Engineer: The target is a nucleotidyltransferase domain-containing protein from Methanofollis, possibly just one domain: METAAEAWPHVVGPLADHPAVLAIVLFGSTATGNRRPFSDIDLCIIASRPLQREEKEDLFSNSAPGFDLSLFQDLPLIIQYRVFRDGKVLFCRDEMQLQRLKGRTISRYLDFSHILRRCSERVLGECHARS

The starting nanobody, numbered sequentially along its chain, is: QVKLEESGGGLVQAGGSLRLSCAASGRTDLLSRMGWFRQTPGKERELVAAINLQVGSTHYADSVKGRFTISRDNAKSTVYLQMNSLKPEDTAVYYCAARPYFEDYAYWGPGTQVTVSS

Predicted complex (target, then binder):
């Protein structure tokens, strides 16, 4: 069994060298074991700080063939939650910082999921209009 | 949850061009990629081009590299396929498809016919 630190070192290594990268997480069908032939490998980059547009362009414009990159901070909350639930961490610069982010993400998701359930019920039937 | 509608297909002479459009509606914020597949009778559907909706990176089948260009307009939730230097071998039904995060392509349009005459 390949360890997470040894997966795709020629792709993960250069990404991990960027000082704003806190973690790199494998997600999508490859993380769940459902990868099909010819599917890109999905990697989520978790930054320790907000990235400037130029930094995003530099980091993501040189992605290797066969890999599809996303930035954690730009993902919808439900997807951020699933990154922590279902993803496999390939690189982590600061485990304590990552665990704090995970905790905040889960808390935000749980708060949001209560609101989402109420809105979904209203959209499917009668949303509590004008309230 | 997501509805896709293609447009822009038709009949064109070899060497000509077509521009396909695919409008997405519904929960488009949960999509990671959109793309175009094509299918000829008796053959399996093949990926033609795909675009990552977050960062804009693209992928093309070898048979269309240099001739086809996929692009997006996120404000309109629309992707486009500009098809240049068309060949009779490009004749197929073209399907727009969308891929949610953590899944394979799950949403498909009804398809649009592209016919390239020699």
């Amino acid at each position: 069994m390949e360890t997470a630190a040894e997966a795709w070192p020629h792709v993960v290594g250069p990404l991990a060298d960027h000082p704003a990268v806190l973690a790199i997480v494998l997600f999508g069908s490859t993380a769940t074991g459902n990868r099909r032939p010819f599917s890109d490998i999905d990697l989520c980059i978790i930054a320790s700080r907000p990235l400037q547009r130029e930094e995003k362009e530099d980091l993501f414009s040189n992605s290797a063939p066969g890999f599809d990159l996303s930035l954690f901070q730009d993902l919808p909350l439900i997807i951020q939650y699933r990154v922590f639930r279902d993803g496999k961490v390939l690189f982590c610069r600061d485990e304590m910082q990552l665990q704090r982010l995970k905790g905040r993400t889960i808390s935000r998701y749980l708060d949001f999921s209560h609101i989402l359930r109420r809105c979904s019920e209203r959209v499917l039937g009668e949303c509590h209009a004008r309230s | 949850q997501v509805k896709l509608e293609e447009s822009g297909g038709g009949l064109v002479q070899a060497g000509g061009s077509l521009r396909l459009s695919c409008a997405a509606s519904g929960r488009t914020d949960l999509l990671s990629r959109m793309g175009w597949f094509r299918q000829t009778p008796g053959k399996e559907r093949e990926l033609v081009a795909a675009i990552n909706l977050q960062v804009g990176s693209t992928h093309y089948a070898d048979s269309v590299k240099g001739r086809f260009t996929i692009s997006r307009d996120n404000a309109k939730s629309t992707v486009y396929l500009q098809m240049n230097s068309l060949k009779p071998e490009d004749t197929a039904v073209y399907y727009c498809a969308a891929r949610p995060y953590f899944e394979d392509y799950a949403y498909w349009g009804p398809g649009t016919q592209v016919t390239v005459s020699s």

What is the site like?

Analyst: The target presents strand and loop aspartates (Asp40, Asp42, Asp68), a loop arginine (Arg36), and hydrophobic residues including Phe27, Phe60, Leu75, Pro76 and Ile79. All structures here, and all verdicts on whether a mutation helps binding, are computed rather than measured.

Engineer: With the starting nanobody as the reference, what does N52V in CDR2 do?

Analyst: It is predicted to impair binding. The binder's Asn52 hydrogen-bonds to the target's Asp68 and Leu69 backbone. Valine's side chain can do neither, and the design has no reliable pose.

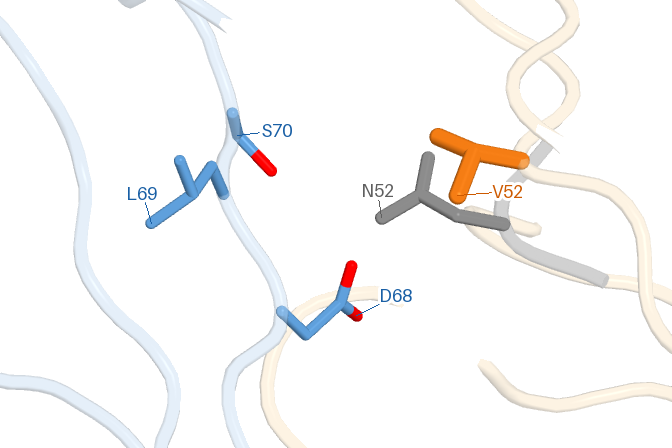
N52V near the target's Asp68, Leu69 and Ser70, with the old side chain gray, the new one orange and target residues blue. These views use one predicted model apiece and draw its polar contacts as dashes; the description keeps to bonds found in a majority of the models.

Engineer: And N52L?

Analyst: This too is a poorer predicted binder, with uncertain placement. Leucine is close to asparagine in shape, so the missing polar amide probably matters more than size.

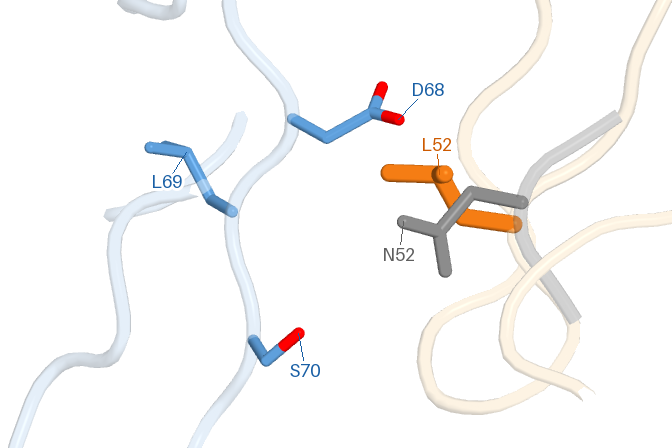
N52L with the target's Asp68, Leu69 and Ser70.

Engineer: How does L30V in CDR1 fare?

Analyst: Predicted affinity decreases. The binder's Leu30 rests against the target's Pro76 and Ile79. Shorter valine may not reach this nonpolar patch, though the model is too uncertain to show that.

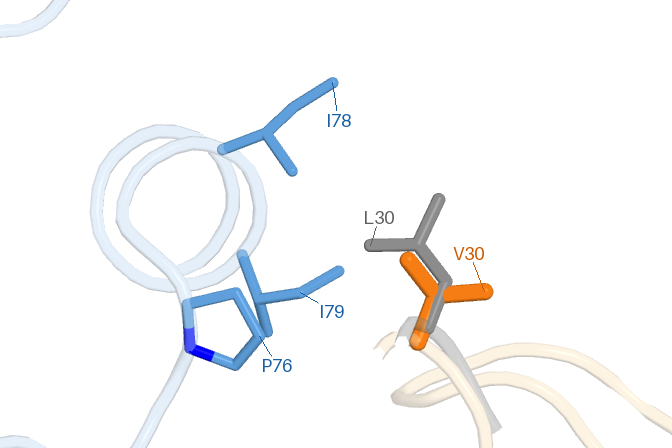
L30V with the target's Pro76, Ile78 and Ile79.

Engineer: What about R33H in the same loop?

Analyst: The modelled interface deteriorates. The binder's Arg33 forms salt bridges with the target's Asp40 and Asp68. Histidine is shorter and mostly neutral, which may be why no dependable pose emerges.

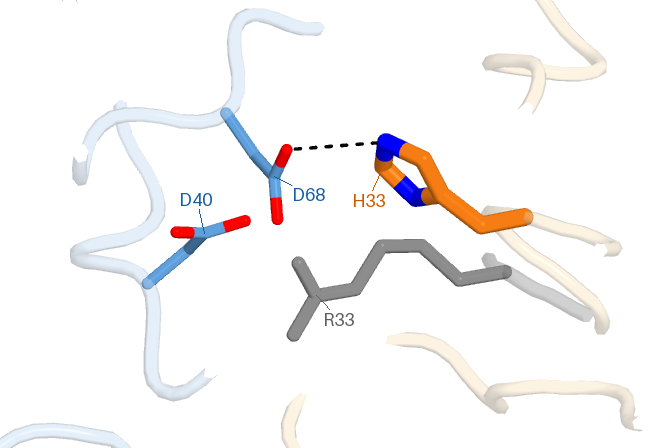
R33H with the target's Asp40 and Asp68.

Engineer: What happens with T58A in CDR2?

Analyst: It is predicted to be tolerated, with no real gain. Neither threonine nor alanine keeps steady contact with the target. The starting nanobody remains the reference.

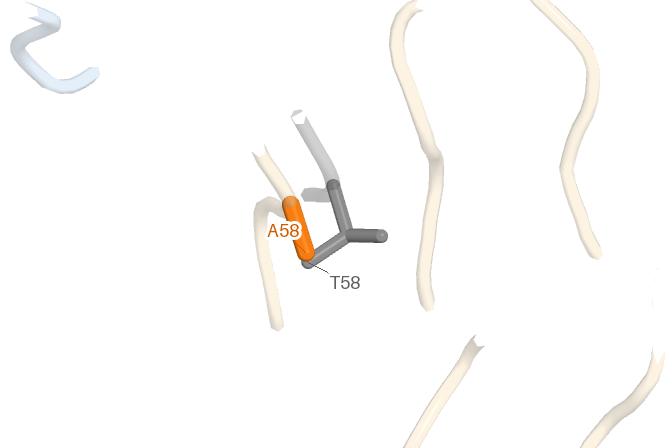
T58A, with no target residue close enough to draw.

Engineer: And V55E, also in CDR2?

Analyst: It is predicted to improve binding and becomes the reference. Glutamate lies against the target's Phe60 as valine does, presumably using its nonpolar stem, while the binder's Asn52 loses its hydrogen bond to the Leu69 backbone. These contacts don't explain the gain.

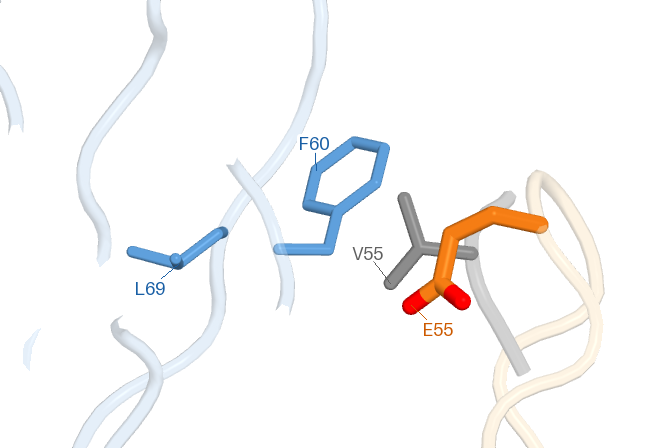
V55E with the target's Phe60 and Leu69.

Engineer: What does Y101W do in CDR3?

Analyst: Predicted affinity falls. The binder's Tyr101 sits against the target's Leu75 and Ile79. Tryptophan keeps both and adds Phe27 and Ser70, so touching more residues is no guarantee. The larger ring may fit less comfortably.

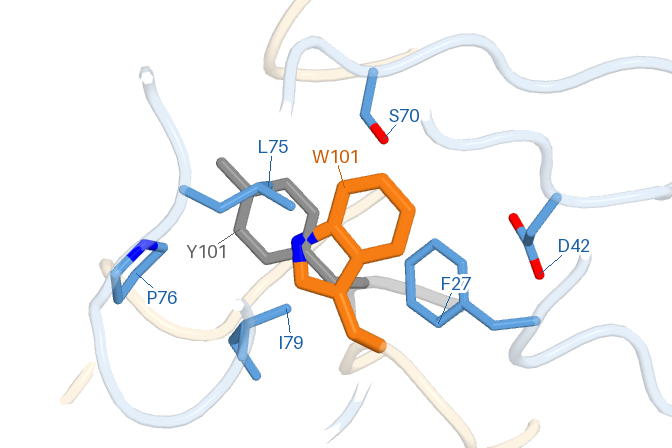
Y101W with the target's Phe27, Asp42, Ser70, Leu75, Pro76 and Ile79.

Engineer: Back in CDR1, how about L30R?

Analyst: It is predicted to be damaging, and its pose is unresolved. The reference's Leu30 touches the target's Ile79, an unlikely partner for a charged group. Together with the valine result, this suggests both length and nonpolar character matter.

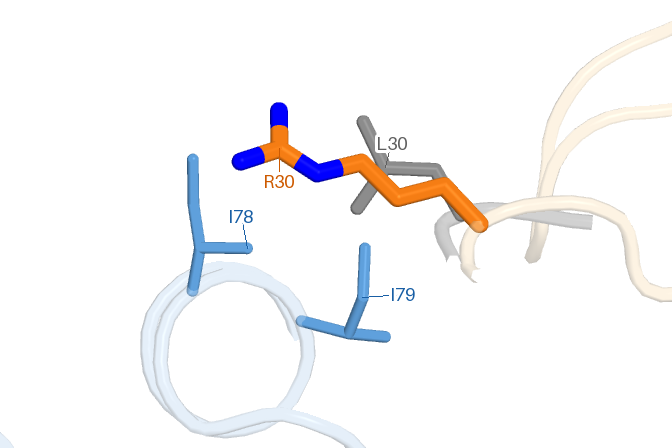
L30R with the target's Ile78 and Ile79.

Engineer: What comes of F102N in CDR3?

Analyst: The design is a poorer predicted binder. The reference's Phe102 nestles among the target's Phe27, Asp42, Cys44, Ile79 and Val83. Asparagine yields no trustworthy pose, perhaps because its amide suits these mostly hydrophobic surroundings badly.

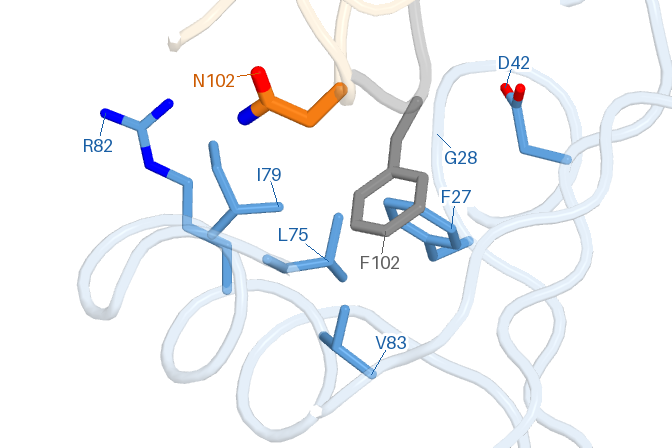
F102N with the target's Phe27, Gly28, Asp42, Leu75, Ile79, Arg82 and Val83.

Engineer: And Y101E next door?

Analyst: The modelled interface deteriorates sharply, and the binder cannot be placed with confidence. A carboxylate replaces the ring that covers the target's Leu75 and Ile79, and burying a charge there would probably be costly.

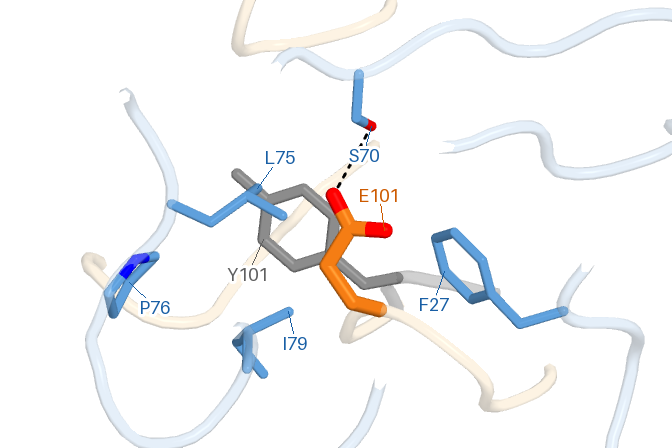
Y101E with the target's Phe27, Ser70, Leu75, Pro76 and Ile79.

Engineer: What is the effect of S32A in CDR1?

Analyst: Predicted affinity is essentially unchanged. The binder's Ser32 only grazes the target's Asp68, and alanine makes no lasting contact. The binder's Asn52 regains its bond to the Leu69 backbone, but the reference still carries only V55E.

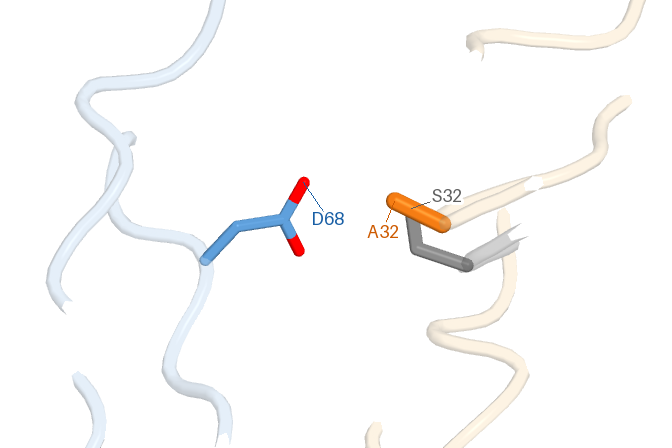
S32A with the target's Asp68.

Engineer: How does F102G fare?

Analyst: It is predicted to be advantageous and joins V55E in the reference. The ring's packing disappears, but the binder's Gly102 makes a backbone-to-backbone hydrogen bond with the target's Ser29, and its neighbour Tyr101 gains contact with Ser70. Glycine's small size and flexibility may let the loop settle in a way that neither phenylalanine nor asparagine allows.

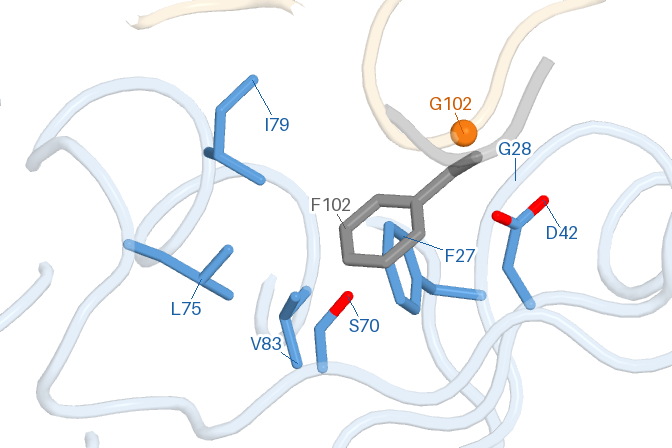
F102G with the target's Phe27, Gly28, Asp42, Ser70, Leu75, Ile79 and Val83.

Engineer: What about S32E on that reference?

Analyst: Predicted affinity decreases steeply, with no credible pose. Here the binder's Ser32 hydrogen-bonds to the target's Asp68. Since alanine is tolerated on the earlier reference, the likelier problem is added bulk and negative charge beside that aspartate, rather than the missing hydroxyl.

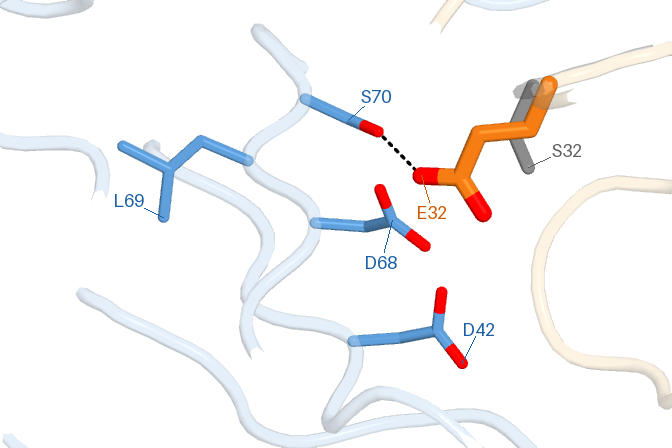
S32E with the target's Asp42, Asp68, Leu69 and Ser70.

Engineer: And S57I in CDR2?

Analyst: The modelled interface improves, so the mutation is carried forward. Serine just brushes the target's Ser63, whereas isoleucine leans on Phe60, a hydrophobic pairing that plausibly drives the gain. Elsewhere, the binder's Asp104 gains a salt bridge with the target's Arg36, although the binder's Glu55 now sits near the target's like-charged Asp74.

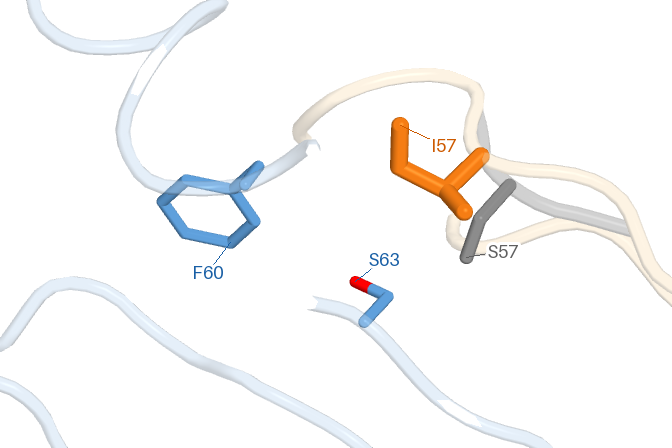
S57I with the target's Phe60 and Ser63.

Engineer: What does R33K do in CDR1?

Analyst: This is a better predicted binder and becomes the reference. Lysine, like arginine in the preceding reference, forms a salt bridge with the target's Asp40 and rests against Asp68. It keeps the charge that histidine largely lacks, but the contacts don't reveal why it beats arginine.

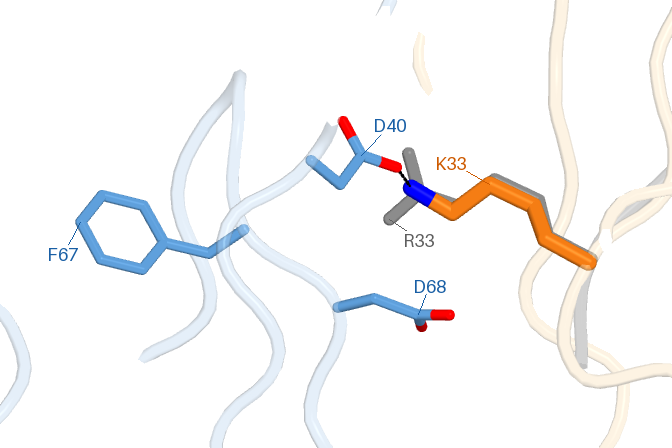
R33K with the target's Asp40, Phe67 and Asp68.

Engineer: What about P100G in CDR3?

Analyst: It is predicted to impair binding and is not kept. Neither residue contacts the target consistently. The binder's Asp104 gains a hydrogen bond to the target's Ser29, but Gln54 loses contact with the target's Ser70, and Arg99 loses its hydrogen bond to the Asp40 backbone. Proline's rigidity may help hold the loop in position.

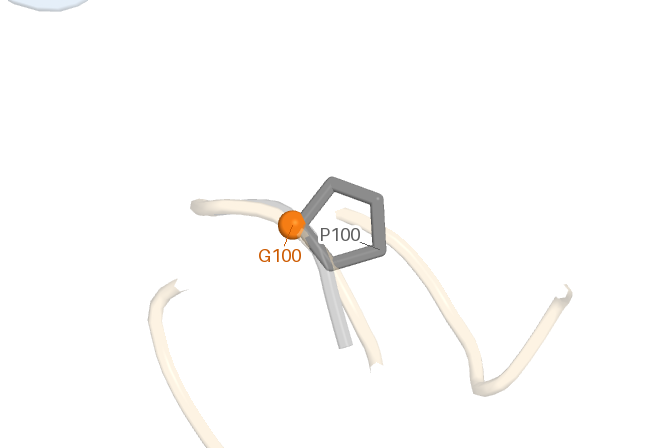
P100G, with no target residue near enough to show.

Engineer: Which design is best overall?

Analyst: The one combining R33K, V55E, S57I and F102G is a far better predicted binder than the start, with a confidently modelled interface: QVKLEESGGGLVQAGGSLRLSCAASGRTDLLSKMGWFRQTPGKERELVAAINLQEGITHYADSVKGRFTISRDNAKSTVYLQMNSLKPEDTAVYYCAARPYGEDYAYWGPGTQVTVSS

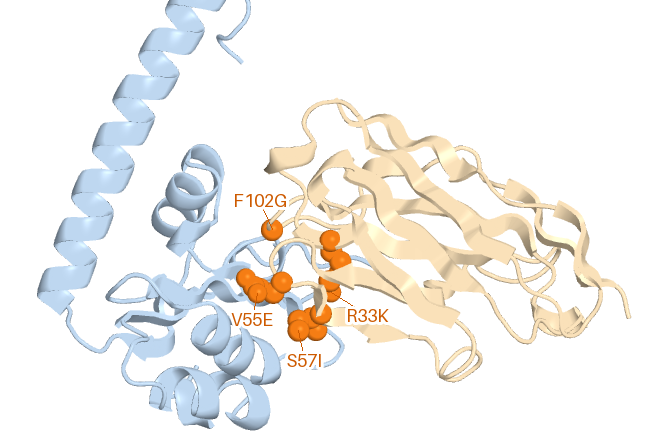
The final complex, with the target pale blue, the binder pale orange and side chains that differ from the start as orange spheres.

Engineer: So what does this target want from a binder?

Analyst: The predictions favor positive charges and hydrogen-bond donors facing its aspartates. The binder's Lys33 pairs with Asp40, Arg99 bridges Asp40, Asp42 and Asp68, and Asn52 and Ser32 hydrogen-bond to Asp68. The binder's Asp104 complements the target's Arg36, though neither it nor Arg99 is tested by mutation.

On the hydrophobic surfaces, they favor the binder's Leu30 against Pro76 and Ile79, Tyr101 against Leu75 and Ile79, and Ile57 against Phe60. Glutamate is preferred to valine at binder position 55, for unclear reasons. In CDR3, they favor rigid Pro100 alongside Gly102, whose backbone bonds to the target's Ser29 and Asp42.

Within the binder, the predictions argue against valine or leucine at 52, valine or arginine at 30, histidine at 33, glycine at 100, tryptophan at 101 and asparagine at 102, and most strongly against glutamate at 32 or 101.